Designing a minibinder against a RelE/ParE family toxin

The target was a RelE/ParE family toxin, or possibly one domain of it, from a type II toxin-antitoxin system of Bacillota. Its site comprised a helical stretch near the C-terminus and the neighbouring strands and loops.

Target sequence: MDRIKIYKPPDGPAQTAEFIEGLEPKLRDKVIRQILYLSRMSPAELREPHYKHFSIEKYQSLYELRERGRVVVRIIFTPCPNGDYLLLHAFVKRQKRDTEKALEHSLRLLASLWDHPEYAVEYIVKEENRK

Starting binder, 84 residues: SKKEKVKYQLRLFEKALKRYKELKKKAGSDNEEVIFKLEIRITALSAYINYMKYYLNNESSTPPDEEVLDEMANRFFSGLKELQ

Here is the predicted structure of the unmutated complex.
């Protein structure tokens, strides 16, 4: 998907891609559509209800994509200087602390990208989910 | 003190960010791999600069993990060599 990168370590799957593929079809399609919209927007255009920029300075580089169906889905992402978006981590939000854990985890993934920028790869939607 | 160490590391990271932005500006369109690496590293530096600023402005907060900061600092110069 143009302008969308995703975190993929060499010894494991792209967690966010595996998470999206595992969603029930209707919610998965909503999430993929919202990512497609993201690929066409600047950070200044990102607004609730589907996008959040964290106001706390500690997480100021991080954004949250928001969708819901039978579960509440969150995807933590960050804009790159070239205008690409990097999807870092996806989770089901059940409690407020889930978001803080995801943000802390995402900061550690960003630190690993310092040494391993090749872990940021193009997000490829599986053929069966292209609509 | 921990605050003095973080202030020092913040200055180093801000210098690194400026250097990587300069290298990105000088890179030609034929250097797509170099530009990609610079953009990812600029993204990571910017996130940790914000984290350190948050700690310095919030007395009760926890600083970034010292091991993470040390690893990033140690690789600043090796990362520059790789891109040149």
């Amino acid at each position: 998907m143009d302008r969308i990168k995703i975190y993929k370590p060499p010894d494991g799957p792209a967690q966010t891609a595996e998470f999206i593929e595992g969603l029930e079809p209707k919610l998965r399609d909503k999430v993929i559509r919202q990512i497609l919209y993201l690929s066409r927007m600047s950070p200044a255009e990102l607004r609730e209800p589907h996008y959040k920029h964290f106001s706390i300075e500690k997480y100021q580089s991080l954004y949250e994509l928001r969708e819901r169906g039978r579960v509440v889905v969150r995807i933590i992402f960050t804009p790159c200087p070239n205008g690409d978006y990097l999807l870092l981590h996806a989770f089901v939000k059940r409690q407020k602390r889930d978001t803080e854990k995801a943000l802390e985890h995402s900061l550690r993934l960003l630190a690993s990208l310092w040494d391993h920028p090749e872990y940021a790869v193009e997000y490829i939607v599986k053929e069966e989910n292209r609509k | 003190s921990k605050k003095e160490k973080v202030k020092y590391q913040l200055r180093l990271f801000e210098k690194a960010l400026k250097r990587y932005k300069e290298l990105k500006k000088k890179a030609g369109s034929d250097n797509e791999e170099v530009i990609f690496k610079l953009e990812i590293r600029i993204t990571a530096l910017s996130a940790y600069i914000n984290y350190m600023k948050y700690y310095l402005n919030n007395e009760s907060s926890t600083p970034p993990d010292e091991e993470v900061l040390d690893e990033m600092a140690n690789r600043f110069f090796s990362g520059l060599k790789e891109l040149q």

All structures and changes in binding described here were predicted, and none was measured. Each design was made from, and compared with, the best one so far, called the baseline.

1. E39K/A44L changed two positions in the binder's second helix. E39 had rested against target P81 and N82, while A44 had only grazed target L110 and W114. The predicted effect was strongly negative, and the starting binder remained the baseline. The variant could not be placed reliably on the target. Either the charge reversal or crowding by the larger leucine may have been responsible.

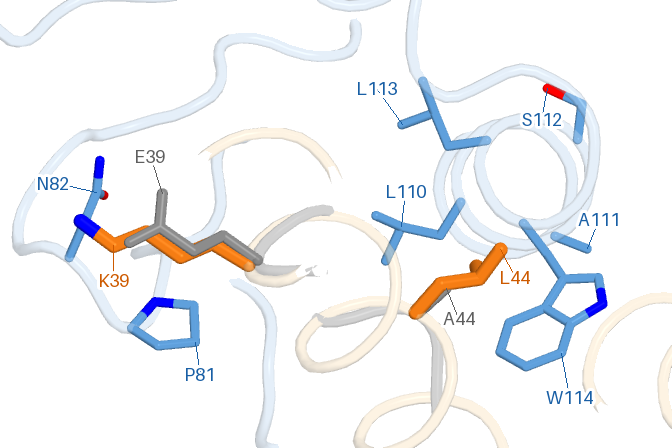
E39K/A44L laid onto the baseline pose near target P81, N82, L110 and W114, with old side chains gray, new ones orange and target residues blue. Each close-up shows one of several predicted models, with close polar atoms joined by dashes; some don't hold up in repeat predictions, and the text doesn't count them.

2. I40Q replaced a helix 2 isoleucine that lay against target L113, P117 and A120. This had a strongly negative predicted effect, and no dependable complex emerged. Those target residues formed a nonpolar patch, which probably suited the compact, branched isoleucine better than a flexible side chain ending in an amide.

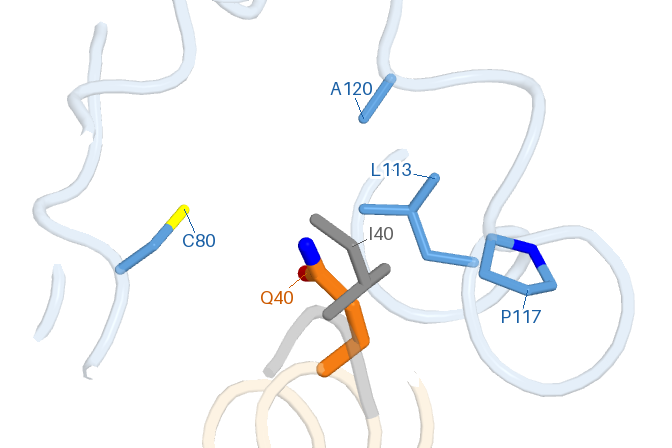
I40Q with target C80, L113, P117 and A120.

3. R41H/K53I also altered helix 2. R41 had leaned on target W114 and hydrogen-bonded to its backbone, and K53 had brushed target E57. The predicted effect was strongly negative, leaving the binding mode uncertain. Histidine may have been too short to reach the W114 backbone, although its contribution could not be separated from that of K53I.

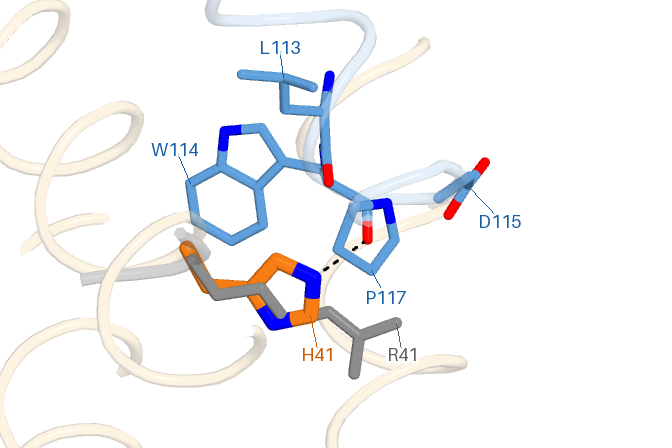
R41H beside target L113, W114, D115 and P117.

4. I40E/M72F paired replacements in helices 2 and 3. I40 had covered target L113, P117 and A120, while M72 had touched target A111 and W114 and made a backbone hydrogen bond to the latter. Together they had a strongly negative predicted effect, with no trustworthy placement. Burying a carboxylate on a nonpolar patch is usually costly, and the rigid phenylalanine may also have fitted poorly.

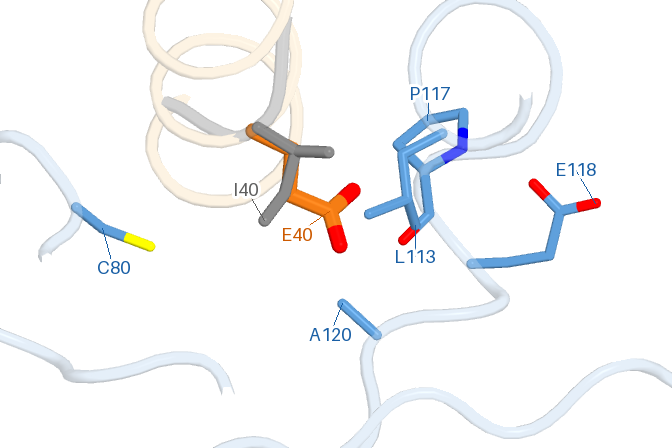
I40E laid onto the baseline pose among target C80, L113, P117 and A120.

5. M72I changed only the helix 3 methionine next to target A111 and W114. The predicted effect was negative, and the new contacts could not be established. The position may have needed methionine's flexibility, which neither branched isoleucine nor the earlier phenylalanine offered.

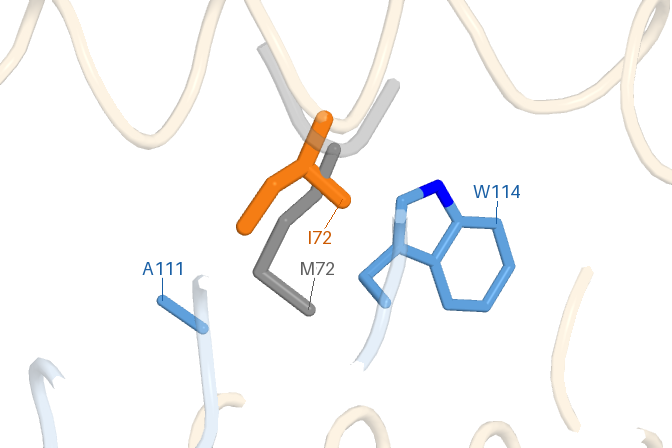
M72I next to target A111 and W114.

6. I40Y put an aromatic ring where the binder's isoleucine had met target L113, P117 and A120. Its predicted effect was negative. No bound arrangement was convincing, perhaps because tyrosine was too large for the space that isoleucine had filled.

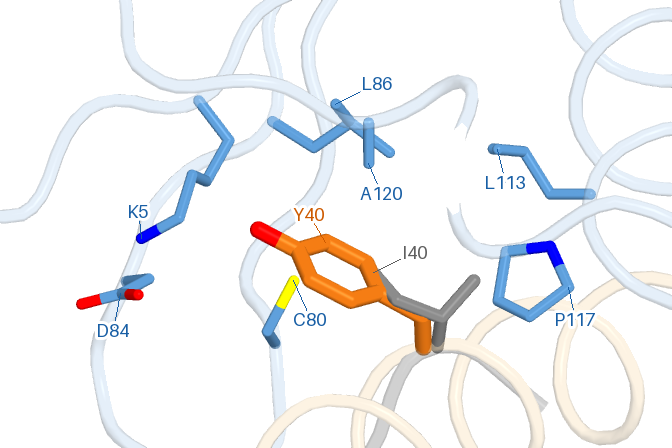
I40Y superimposed on the baseline pose, with target K5, D84, L113, P117 and A120.

7. Y51H exchanged a helix 2 tyrosine that had contacted target K58 and L107. The predicted effect was negative, and the binder's position became unclear. Tyrosine had plausibly matched the leucine and the lysine's hydrocarbon stem in a way that the shorter histidine could not.

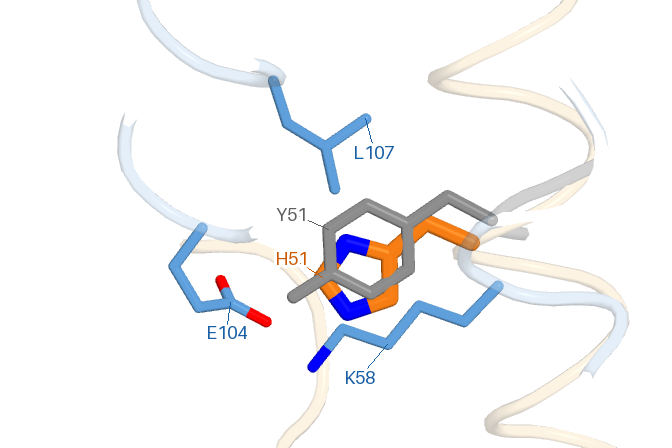
Y51H with target K58, E104 and L107.

8. T43A trimmed a helix 2 threonine that made only light contact with target T78, P79, C80, P81 and L110. The replacement had a strongly negative predicted effect and gave no reliable complex. Such faint contacts did not readily explain so large a loss, though threonine may have filled a small hollow among them.

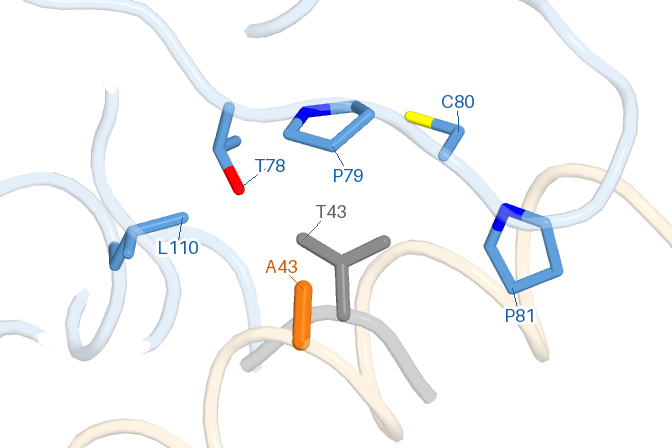
T43A facing target T78, P79, C80, P81 and L110.

9. F36D/G79L replaced F36 in helix 2, which had rested on target A120, and G79 in helix 3, which had no consistent target contact. The predicted effect was positive, and this design became the baseline. D36 found no lasting partner, whereas L79 settled against target W114, a contact that binder R75 gave up. Leucine's nonpolar cover for the tryptophan and its greater helix propensity were plausible causes, but neither replacement was tested alone.

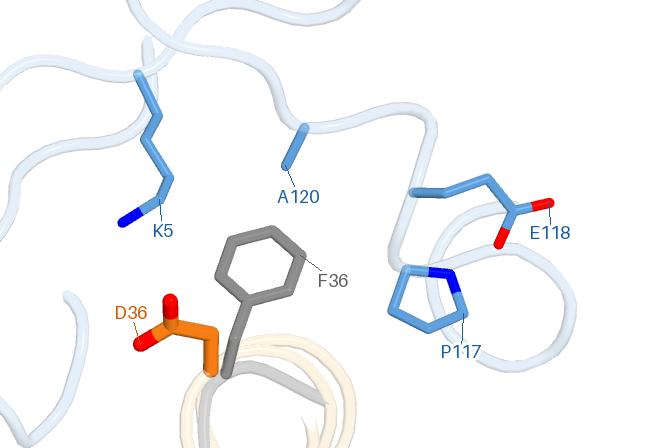
F36D near target K5, P117, E118 and A120.

10. R41Y/R75P removed two binder arginines. R41 had touched target W114 and P117 and hydrogen-bonded to the W114 backbone, and R75 in helix 3 had formed a salt bridge with target D115. The predicted effect was strongly negative, with no credible docked structure. Loss of either polar interaction, or distortion of helix 3 by proline, could have accounted for it.

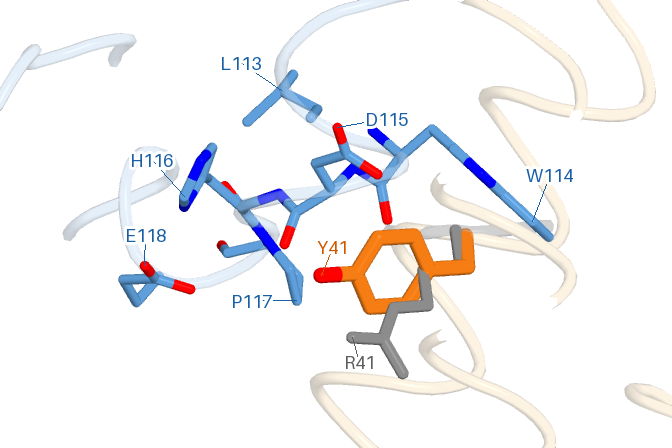
R41Y laid onto the baseline pose beside target W114, D115 and P117.

11. L45E substituted glutamate for a helix 2 leucine lying against target W114. A strongly negative predicted effect followed, and the binder had no well-defined position. A charged group was probably a poor substitute for hydrocarbon beside the indole ring.

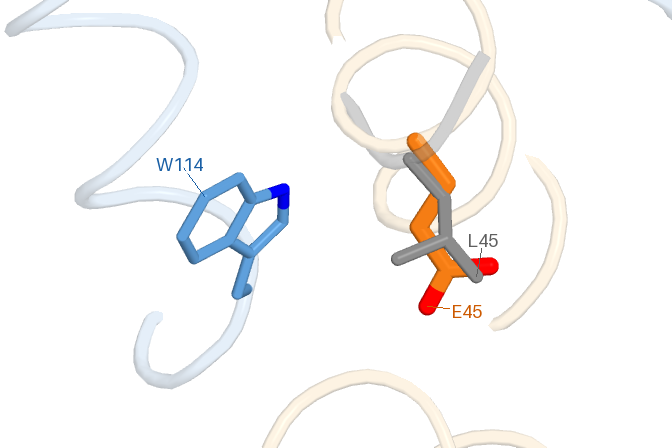
L45E beside target W114.

12. I40F returned to the binder isoleucine that contacted target L113, P117 and A120. The predicted effect was strongly negative, and the complex could not be modelled with confidence. Since phenylalanine is also nonpolar, the replacements at this position together suggested that size and shape mattered as well as hydrophobicity.

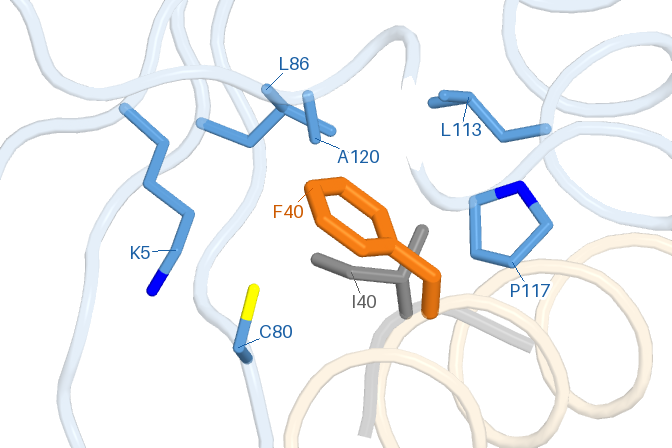
I40F superimposed on the baseline pose among target C80, L86, L113, P117 and A120.

13. Y48P replaced a helix 2 tyrosine that had lain against target L107 and A111 and hydrogen-bonded to the L107 backbone. The predicted effect was strongly positive, so Y48P joined F36D/G79L in the baseline. P48 itself made no persistent target contact, but the interface shifted around it. Binder I42 reached target P81, binder A44 moved from target L110 to L113, and binder S46 took over from N50 in hydrogen-bonding to target S61. Binder M72 lost its backbone hydrogen bond to target W114. Proline usually disrupts helices, but here a bend, or simply removal of the bulky ring, may have let helix 2 sit better.

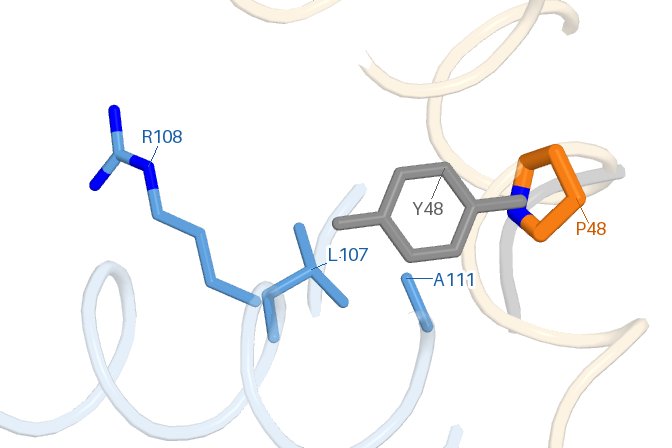
Y48P with target L107, R108 and A111.

14. K24F changed a helix 1 lysine that had just reached target P81. Its predicted effect was strongly negative. F24 contacted target N82, while binder E39 lost its hydrogen bond to the N82 backbone, met target C80 and came close to the like charge of target D84. Binder Y51 also parted from target K58 and L107. The new ring apparently displaced the binder at the expense of more useful contacts.

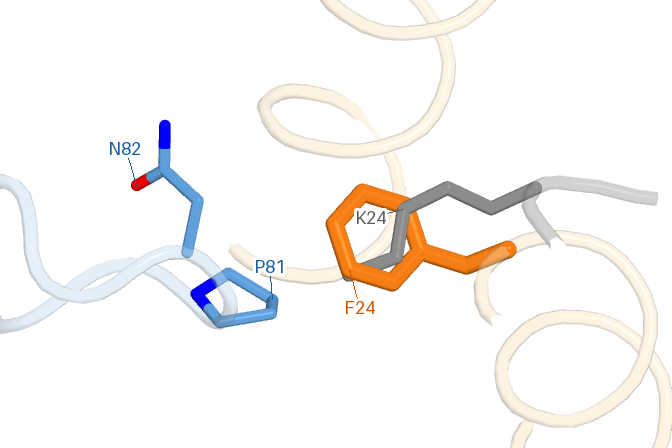
K24F near target P81 and N82.

15. Y51F removed only the hydroxyl from the binder tyrosine adjoining target K58 and L107. The predicted effect was strongly negative, and no reliable placement remained. Together with Y51H, this suggested that both the ring and its hydroxyl mattered, although the modelled contacts showed no hydrogen bond to explain why.

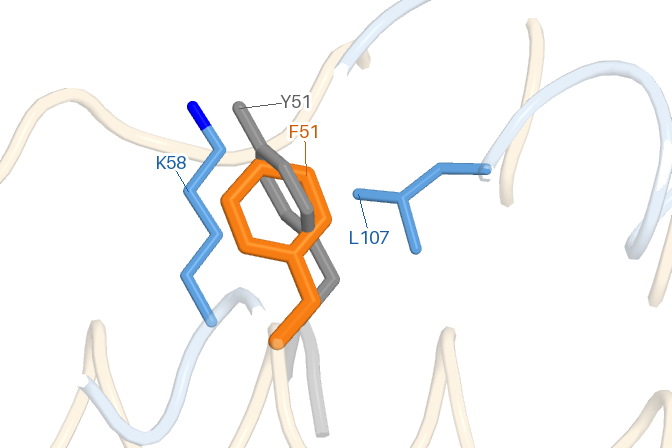
Y51F with target K58 and L107.

16. E39S shortened the helix 2 glutamate that touched target P81 and N82 and hydrogen-bonded to the N82 backbone. The predicted effect was positive, and the replacement was kept. S39 preserved those interactions, binder K24 settled onto target P81, and binder D36 gained a salt bridge with target K5 and a hydrogen bond to target N82. A small, neutral side chain probably let this region fit more closely, with less negative charge near target D84.

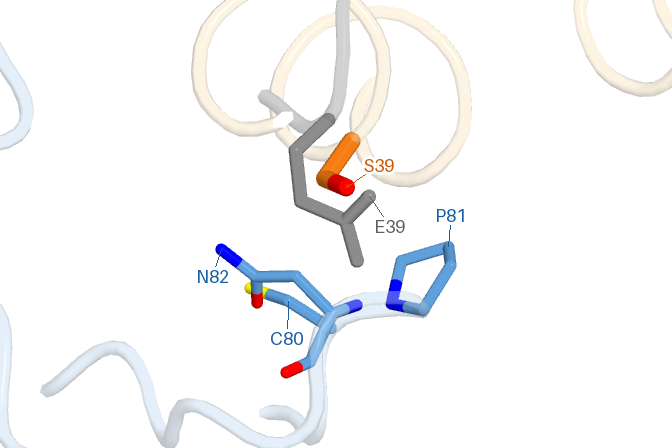
E39S beside target C80, P81 and N82.

The best design overall carried F36D/E39S/Y48P/G79L. Their combined predicted effect relative to the start was strongly positive, and the interface was modelled with confidence.

Final sequence: SKKEKVKYQLRLFEKALKRYKELKKKAGSDNEEVIDKLSIRITALSAPINYMKYYLNNESSTPPDEEVLDEMANRFFSLLKELQ

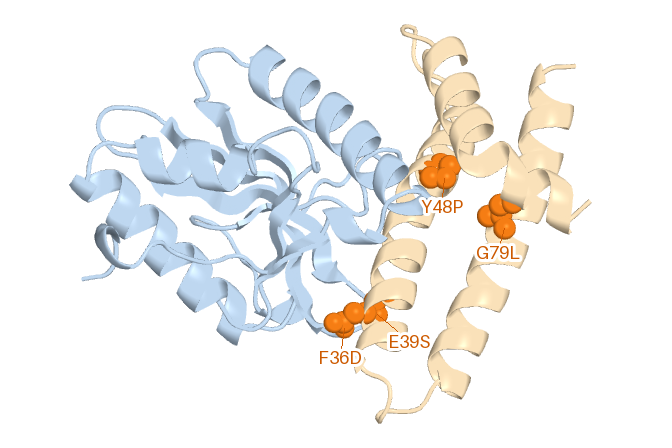
The final complex, with the target pale blue, the binder pale orange and the side chains of F36D/E39S/Y48P/G79L as orange spheres.

The predictions favored a binder that surrounded target W114 with nonpolar and aromatic side chains, here Y20, A44, L45, F76 and L79, while binder R41 hydrogen-bonded to its backbone. They preferred isoleucine at binder position 40 for the target's L113, P117 and A120 patch, threonine at 43 near target C80 and L110, and tyrosine at 51 against target K58 and L107. Serine suited binder position 39 beside the target's P81 and N82 loop, and proline outperformed tyrosine at 48 without a steady contact of its own. In the final model, binder D36, E71 and R75 paired with target K5, R108 and D115, respectively.

The predictions disfavored polar or aromatic replacements at binder position 40, an acid at 45, alanine at 43, histidine or phenylalanine at 51, isoleucine at 72 and phenylalanine at 24. Replacing binder R41 or R75 also appeared risky, though each was changed only alongside another residue.